# Substitutions in a nanobody directed against a bacterial endonuclease domain-containing protein

The target was a bacterial endonuclease domain-containing protein.

Target sequence: MDKVFNRKEQVPIRRELRNHPTAAEASLWYRLRGSRLGVKFRRQHGIGPYVVDFYCPTARLAIELDGDSHCSQEVAKRDSMRQAWMEAQGVRVLRFLNDDVFNDIEAVLAVIHDILG

Starting nanobody (numbered sequentially, not by an antibody scheme): QVQLVESGGGVVQPGRSLRLSCAASGSESNFNIMGWYRQAPGKQRELVASISRSGSAKNYADSVKGRFTISRDNSKNTMYLQMNSLKPEDTAVYYCYARNLSRRLFSDDSPYRYWGQGTQVTVSS

Folding the sequences together gives this model.
Amino acid sequence: MDKVFNRKEQVPIRRELRNHPTAAEASLWYRLRGSRLGVKFRRQHGIGPYVVDFYCPTARLAIELDGDSHCSQEVAKRDSMRQAWMEAQGVRVLRFLNDDVFNDIEAVLAVIHDILG
Amino acid sequence: QVQLVESGGGVVQPGRSLRLSCAASGSESNFNIMGWYRQAPGKQRELVASISRSGSAKNYADSVKGRFTISRDNSKNTMYLQMNSLKPEDTAVYYCYARNLSRRLFSDDSPYRYWGQGTQVTVSS
């Protein structure tokens, strides 16, 4: 019984969704669009040399979705520099894993809601 | 290191109330999500309620809506679950749960899910 649970409903669904970032972006966008949290978000918004997955201009809040919590030190340093640059411009950055969007979207929205105030 | 300590469980008759508490301590005690899961014998662990750091966003399982209320006192690093109108179906081990879903920097903090040891709630006539 536990083999059916582990095999069918959790592993392949989560692995497939982790490997398709547009699906995680679409899921979160559905919940953000139309000012559903009381503010407007835009998709694939440019901020200087960077493009962020979602951006709220009135809150100066960027949201990024990551597919992998384990990355090389080079990628981690580059991401940190990108985020530090945005923060120096007065842009707040929230980062979420794709898995959390798929498995815990209400918690993701709760964190965004708290930041928005 | 983080510790989550539950209290307030016990044995009560149907229709009665209990209040669970979860005190958080350690280096990361200001979690942006806290909540309660429960696990009844022979069943999967399920979300009961969750609450954001400010308390402005709360989620409840459909089976407890209107009966349970989650709240949080950040000055005491303590979360509460007020359980009213308890039913035999609420019998379970209740686990305190906490995590930070979003991180400012990638490399230093892990988005770990932290769990308490569990507290038994038994509702029987």

All structures and effects on binding described here were computed and would have to be verified by experiment.

## p.Leu101Asn

The first design placed asparagine at Leu101 of the nanobody's CDR3, which lay against target residues Phe96, Asp100, Ala107, Val108 and Val111. The calculation disfavored it relative to the starting design, which remained the current lead. No reliable pose was obtained, but a polar amide probably suited this largely nonpolar patch poorly.

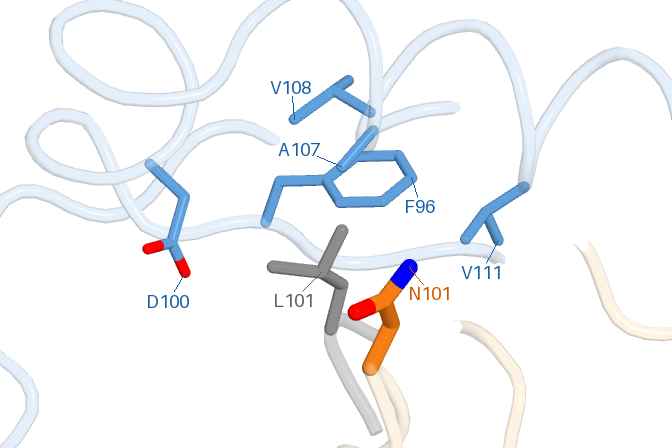
p.Leu101Asn laid onto the earlier pose, with the old side chain gray, the new one orange, and target residues, including Phe96 and Val111, blue. Dashes in these pictures mark polar contacts in a single prediction; the discussion ignores those that don't recur across predictions.

## p.Ser102Ile

The adjacent CDR3 residue, Ser102, touched only target Phe96. Its replacement by isoleucine was strongly favored by the calculation, and this design became the current lead. In a shifted pose, Ile102 contacted target Leu94, Phe96 and Val111, and binder Arg103 gained a salt bridge to target Asp66. CDR2 gained packing on target Asp114 but lost some other contacts. Burial of hydrophobic surface that serine could not cover probably outweighed those losses.

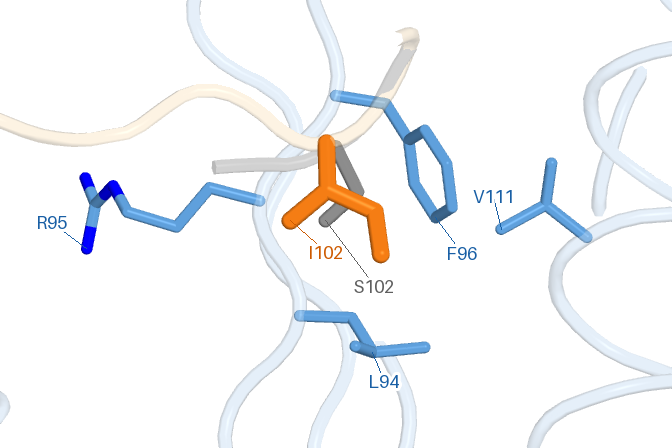
p.Ser102Ile beside target Leu94, Phe96 and Val111.

## p.Ser56Arg

In CDR2, Ser56, which hydrogen-bonded to target Asp114, was changed to arginine. The substitution was predicted to be neutral and was not retained. Arg56 formed a salt bridge and a hydrogen bond with the side chain and backbone of Asp114, respectively, and reached target Gly117. The cost of ordering and desolvating a long, charged side chain may have offset these contacts.

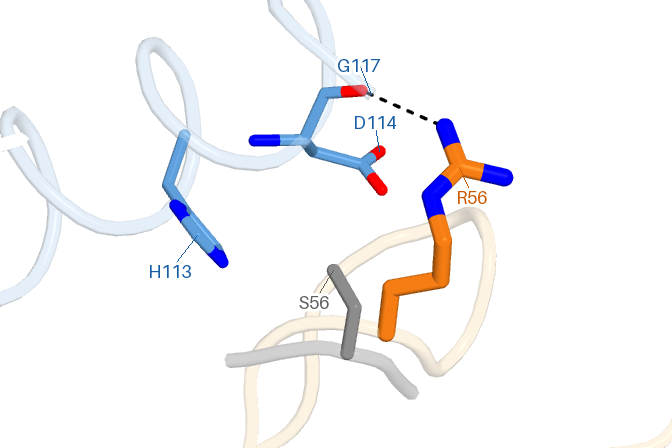
p.Ser56Arg near target His113, Asp114 and Gly117.

## p.Arg103Tyr

Tyrosine replaced CDR3 Arg103, which paired with target Asp66, packed against Arg95 and Leu97, and shared a backbone hydrogen bond with Arg95. This was predicted to be deleterious, so arginine stayed. Tyr103 preserved the packing and backbone bond and added a hydrogen bond to the target's Ser69 backbone, but the salt bridge disappeared, and binder Ile102 lost contact with target Phe96. These losses apparently mattered more than removing a positive charge from beside Arg95.

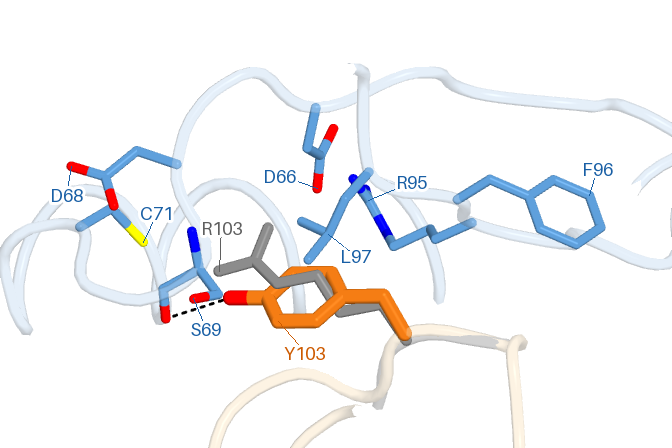
p.Arg103Tyr with target Asp66, Ser69, Arg95 and Leu97.

## p.Ile102Phe

Binder Ile102, seated on target Leu94, Phe96 and Val111, was enlarged to phenylalanine. The calculation strongly disfavored this design, and the current lead stood. The ring touched the same residues, while binder Arg103 lost its packing on target Arg95 and CDR2 traded packing for hydrogen bonds. These changes did not readily explain so large a penalty; the rigid ring may simply have fitted less well.

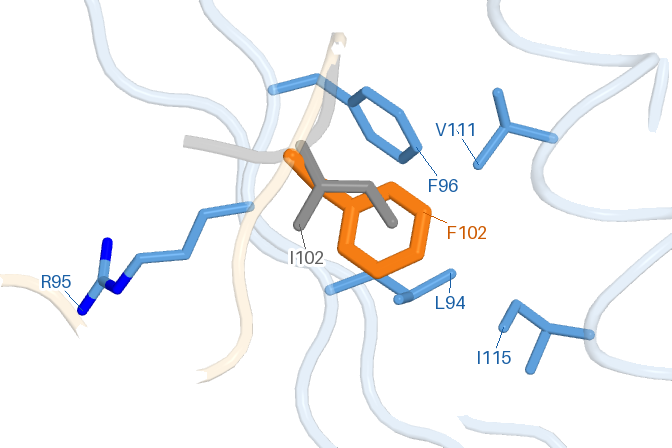
p.Ile102Phe among target Leu94, Phe96, Val111 and Ile115.

## p.Leu101Tyr

Binder Leu101, now contacting target Phe96, Asp100, Ala107 and Val111, was exchanged for tyrosine. The substitution was predicted to be highly deleterious and was discarded. The complex could not be modelled with confidence. Together with the asparagine result, this suggested a site suited to a nonpolar side chain of moderate size.

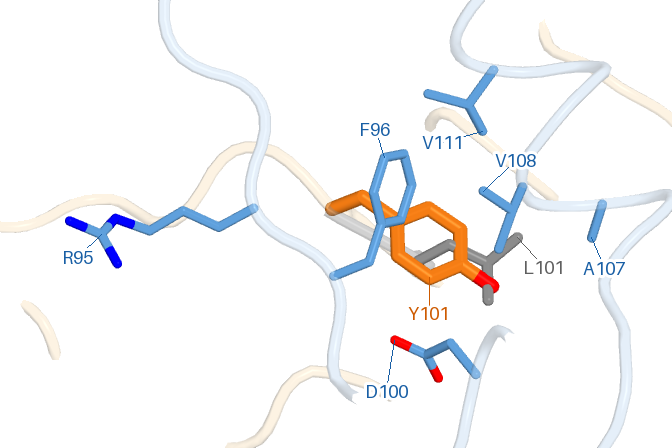
p.Leu101Tyr with target Phe96, Asp100, Ala107 and Val111.

## p.Ser56Lys

Lysine was next tried at binder Ser56, a hydrogen-bond partner of target Asp114. The calculation was essentially indifferent, and serine was kept. Lys56 gave up that bond and only grazed target Gly117, while Asp114 gained a backbone hydrogen bond from binder Arg53 and lost packing from binder Ser52. As with arginine, the side chain at this position appeared to matter little.

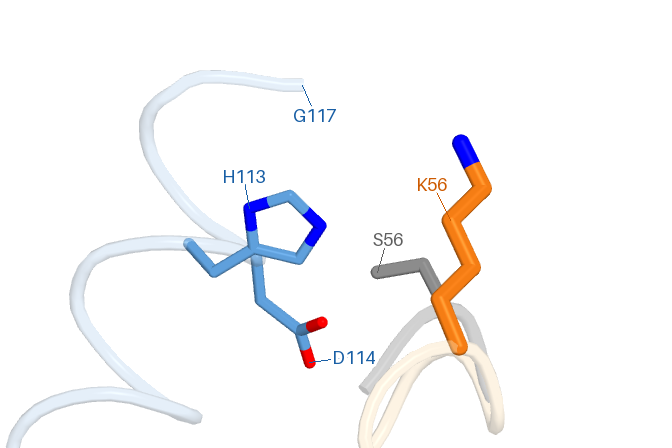
p.Ser56Lys near target His113, Asp114 and Gly117.

## p.Ser52Tyr

CDR2 Ser52, which rested against target Asp114 and hydrogen-bonded to it, was replaced by tyrosine. This design was strongly disfavored by the calculation and was set aside. It yielded no dependable pose, although a plausible explanation was that the ring lacked room so close to the target helix.

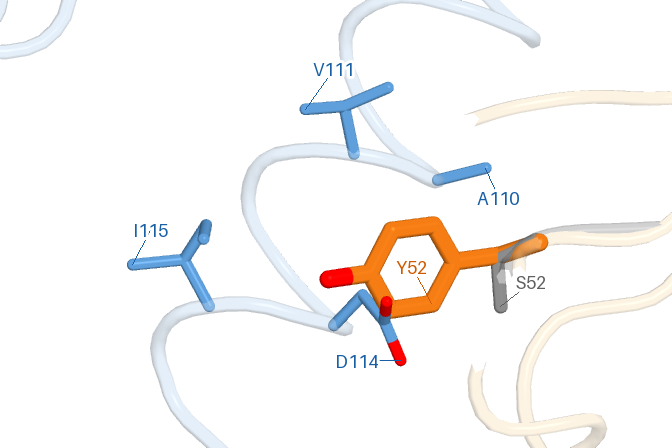
p.Ser52Tyr laid onto the earlier pose, with target Ala110, Val111, Asp114 and Ile115.

## p.Ser52Thr

The same serine, in contact with target Asp114, was then changed to threonine. Predicted to be beneficial, the substitution joined p.Ser102Ile in the current lead. Thr52 maintained both interactions with Asp114 and also touched target Ala110. In CDR3, Ile102 reached target Ile115, Arg103 hydrogen-bonded to the backbone of target Ser69, and Pro111 packed against that serine. Threonine probably succeeded by keeping the hydroxyl in place while adding only a methyl group.

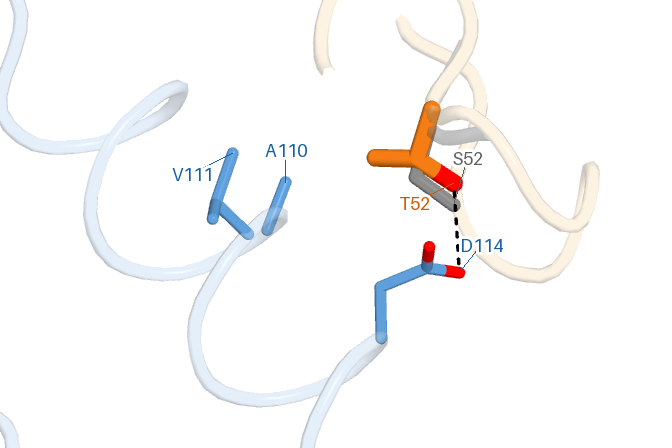
p.Ser52Thr beside target Ala110, Val111 and Asp114.

## p.Leu105Pro

Proline was introduced at CDR3 Leu105, which lay against target Asp79, Ser80 and Arg95. The calculation disfavored the change, leaving the current lead intact. Pro105 kept those contacts and added target Gln83, but binder Arg103 lost its salt bridge to target Asp66 and its hydrogen bond to Ser69. Proline's constrained backbone may have altered how the loop presented the arginine.

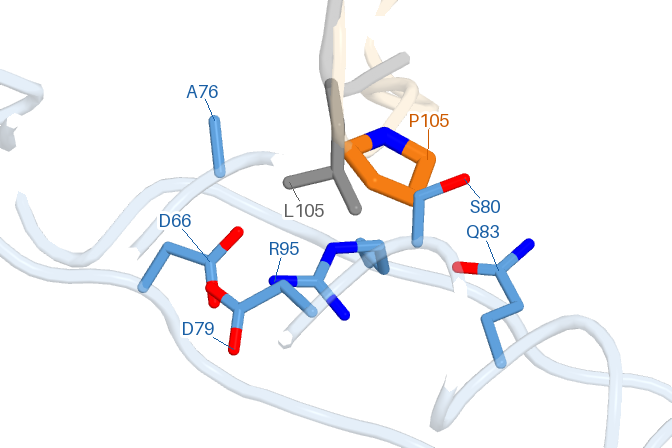
p.Leu105Pro with target Asp79, Ser80, Gln83 and Arg95.

## p.Arg103Lys

Binder Arg103, by now engaging target Asp66, Ser69 and Arg95, was replaced by lysine. This was predicted to be deleterious and was not adopted. Lys103 retained the salt bridge and the backbone bond to Arg95 and touched target Leu97, but lost all contact with Ser69. Tyrosine had supplied the Ser69 bond without the charge, and lysine the reverse, so arginine was probably preferred because it could provide both.

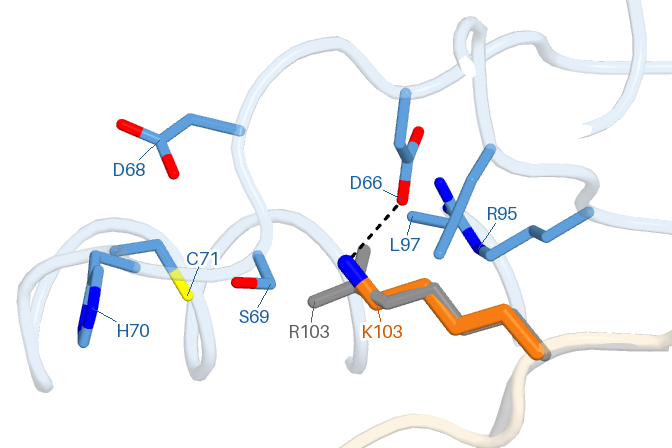
p.Arg103Lys with target Asp66, Ser69, Arg95 and Leu97.

## p.Leu105Gln

Glutamine took the place of binder Leu105 against target Asp79, Ser80 and Arg95. The design was disfavored by the calculation, and leucine was retained. The pose moved, leaving Gln105 in marginal contact with Arg95. Binder Phe106 reached target Cys71, but Arg103 again lost its bonds to target Asp66 and Ser69. Leucine's packing therefore seemed to support the neighboring polar contacts.

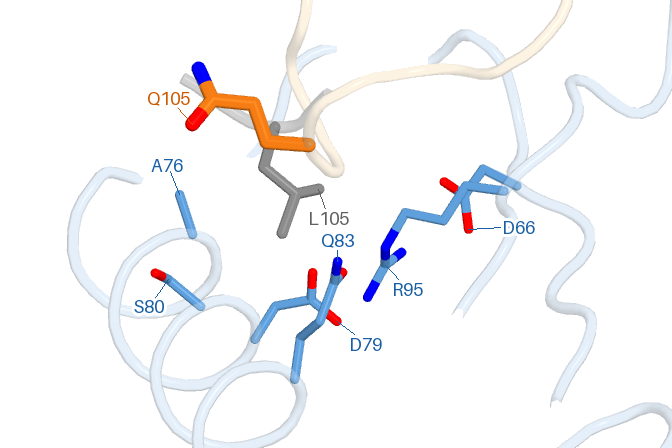
p.Leu105Gln with target Asp66, Asp79, Ser80 and Arg95.

## p.Arg99Tyr

CDR3 Arg99, which formed a salt bridge with target Asp100, was changed to tyrosine. The effect was predicted to be strongly deleterious, and the current lead was unchanged. Tyr99 hydrogen-bonded to target Asp104 instead. In the altered pose, binder Leu101 gained target Val108, but Ile102 lost target Ile115 and Arg103 its bond to target Ser69. The charge pair had probably helped to hold CDR3 in register.

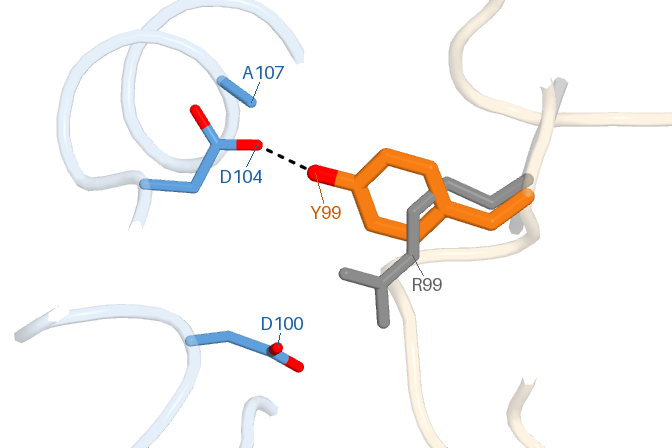
p.Arg99Tyr near target Asp100, Asp104 and Ala107.

## p.Ala57Val

Valine replaced CDR2 Ala57, which touched target Ala110. The calculation favored this design, which became the current lead. Val57 spanned target Ala110 and His113, and binder Arg103 gained a hydrogen bond to the backbone of target Asp68. The branched side chain likely covered more of the helix without crowding it.

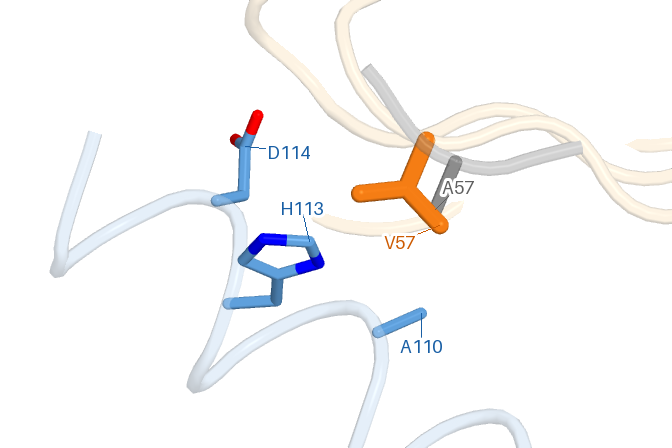
p.Ala57Val beside target Ala110, His113 and Asp114.

## p.Leu105His

Binder Leu105, still against target Asp79, Ser80 and Arg95, was exchanged for histidine. This was predicted to be highly deleterious and was not carried forward. His105 only brushed Arg95. Although binder Phe106 gained contacts with target Cys71 and Asp79, Arg103 lost its hydrogen bonds to target Asp68 and Ser69. Every replacement of Leu105 had thus disturbed Arg103, consistent with a role for leucine in positioning the loop.

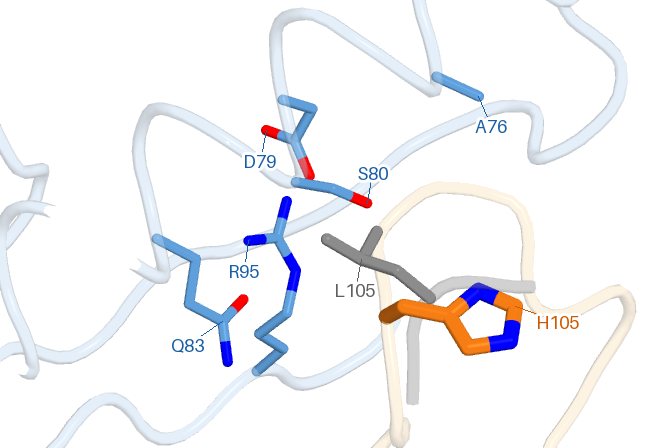
p.Leu105His with target Asp79, Ser80 and Arg95.

## p.Ser52Thr/p.Ala57Val/p.Ser102Ile

The best design overall, p.Ser52Thr/p.Ala57Val/p.Ser102Ile, was strongly favored by the calculation over the starting nanobody, and its interface was predicted with confidence.

Final sequence: QVQLVESGGGVVQPGRSLRLSCAASGSESNFNIMGWYRQAPGKQRELVASITRSGSVKNYADSVKGRFTISRDNSKNTMYLQMNSLKPEDTAVYYCYARNLIRRLFSDDSPYRYWGQGTQVTVSS

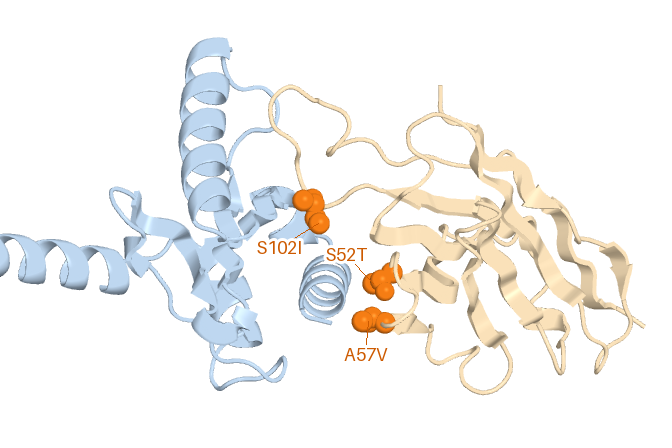
The final complex, with the target pale blue, the nanobody pale orange and the substituted side chains as orange spheres.

The predictions favored aliphatic side chains at the center of the interface, with binder Leu101 and Ile102 covering the target surface around Phe96 and Val111. They also favored flanking arginines: Arg99 paired with target Asp100, and Arg103 with target Asp66 and the backbone of Asp68 and Ser69, apparently supported by binder Leu105. Along the target helix bearing Ala110, His113 and Asp114, small branched residues were preferred, with a hydroxyl at binder position 52 and a nonpolar group at 57. Position 56 accepted serine, arginine or lysine about equally.

The predictions argued against the aromatic residues tried at binder positions 52, 99, 101, 102 and 103, polar replacements for Leu101 or Leu105, proline at 105, and even the conservative lysine at 103. The substitutions they favored each added modest nonpolar bulk to a small residue while preserving the salt bridges.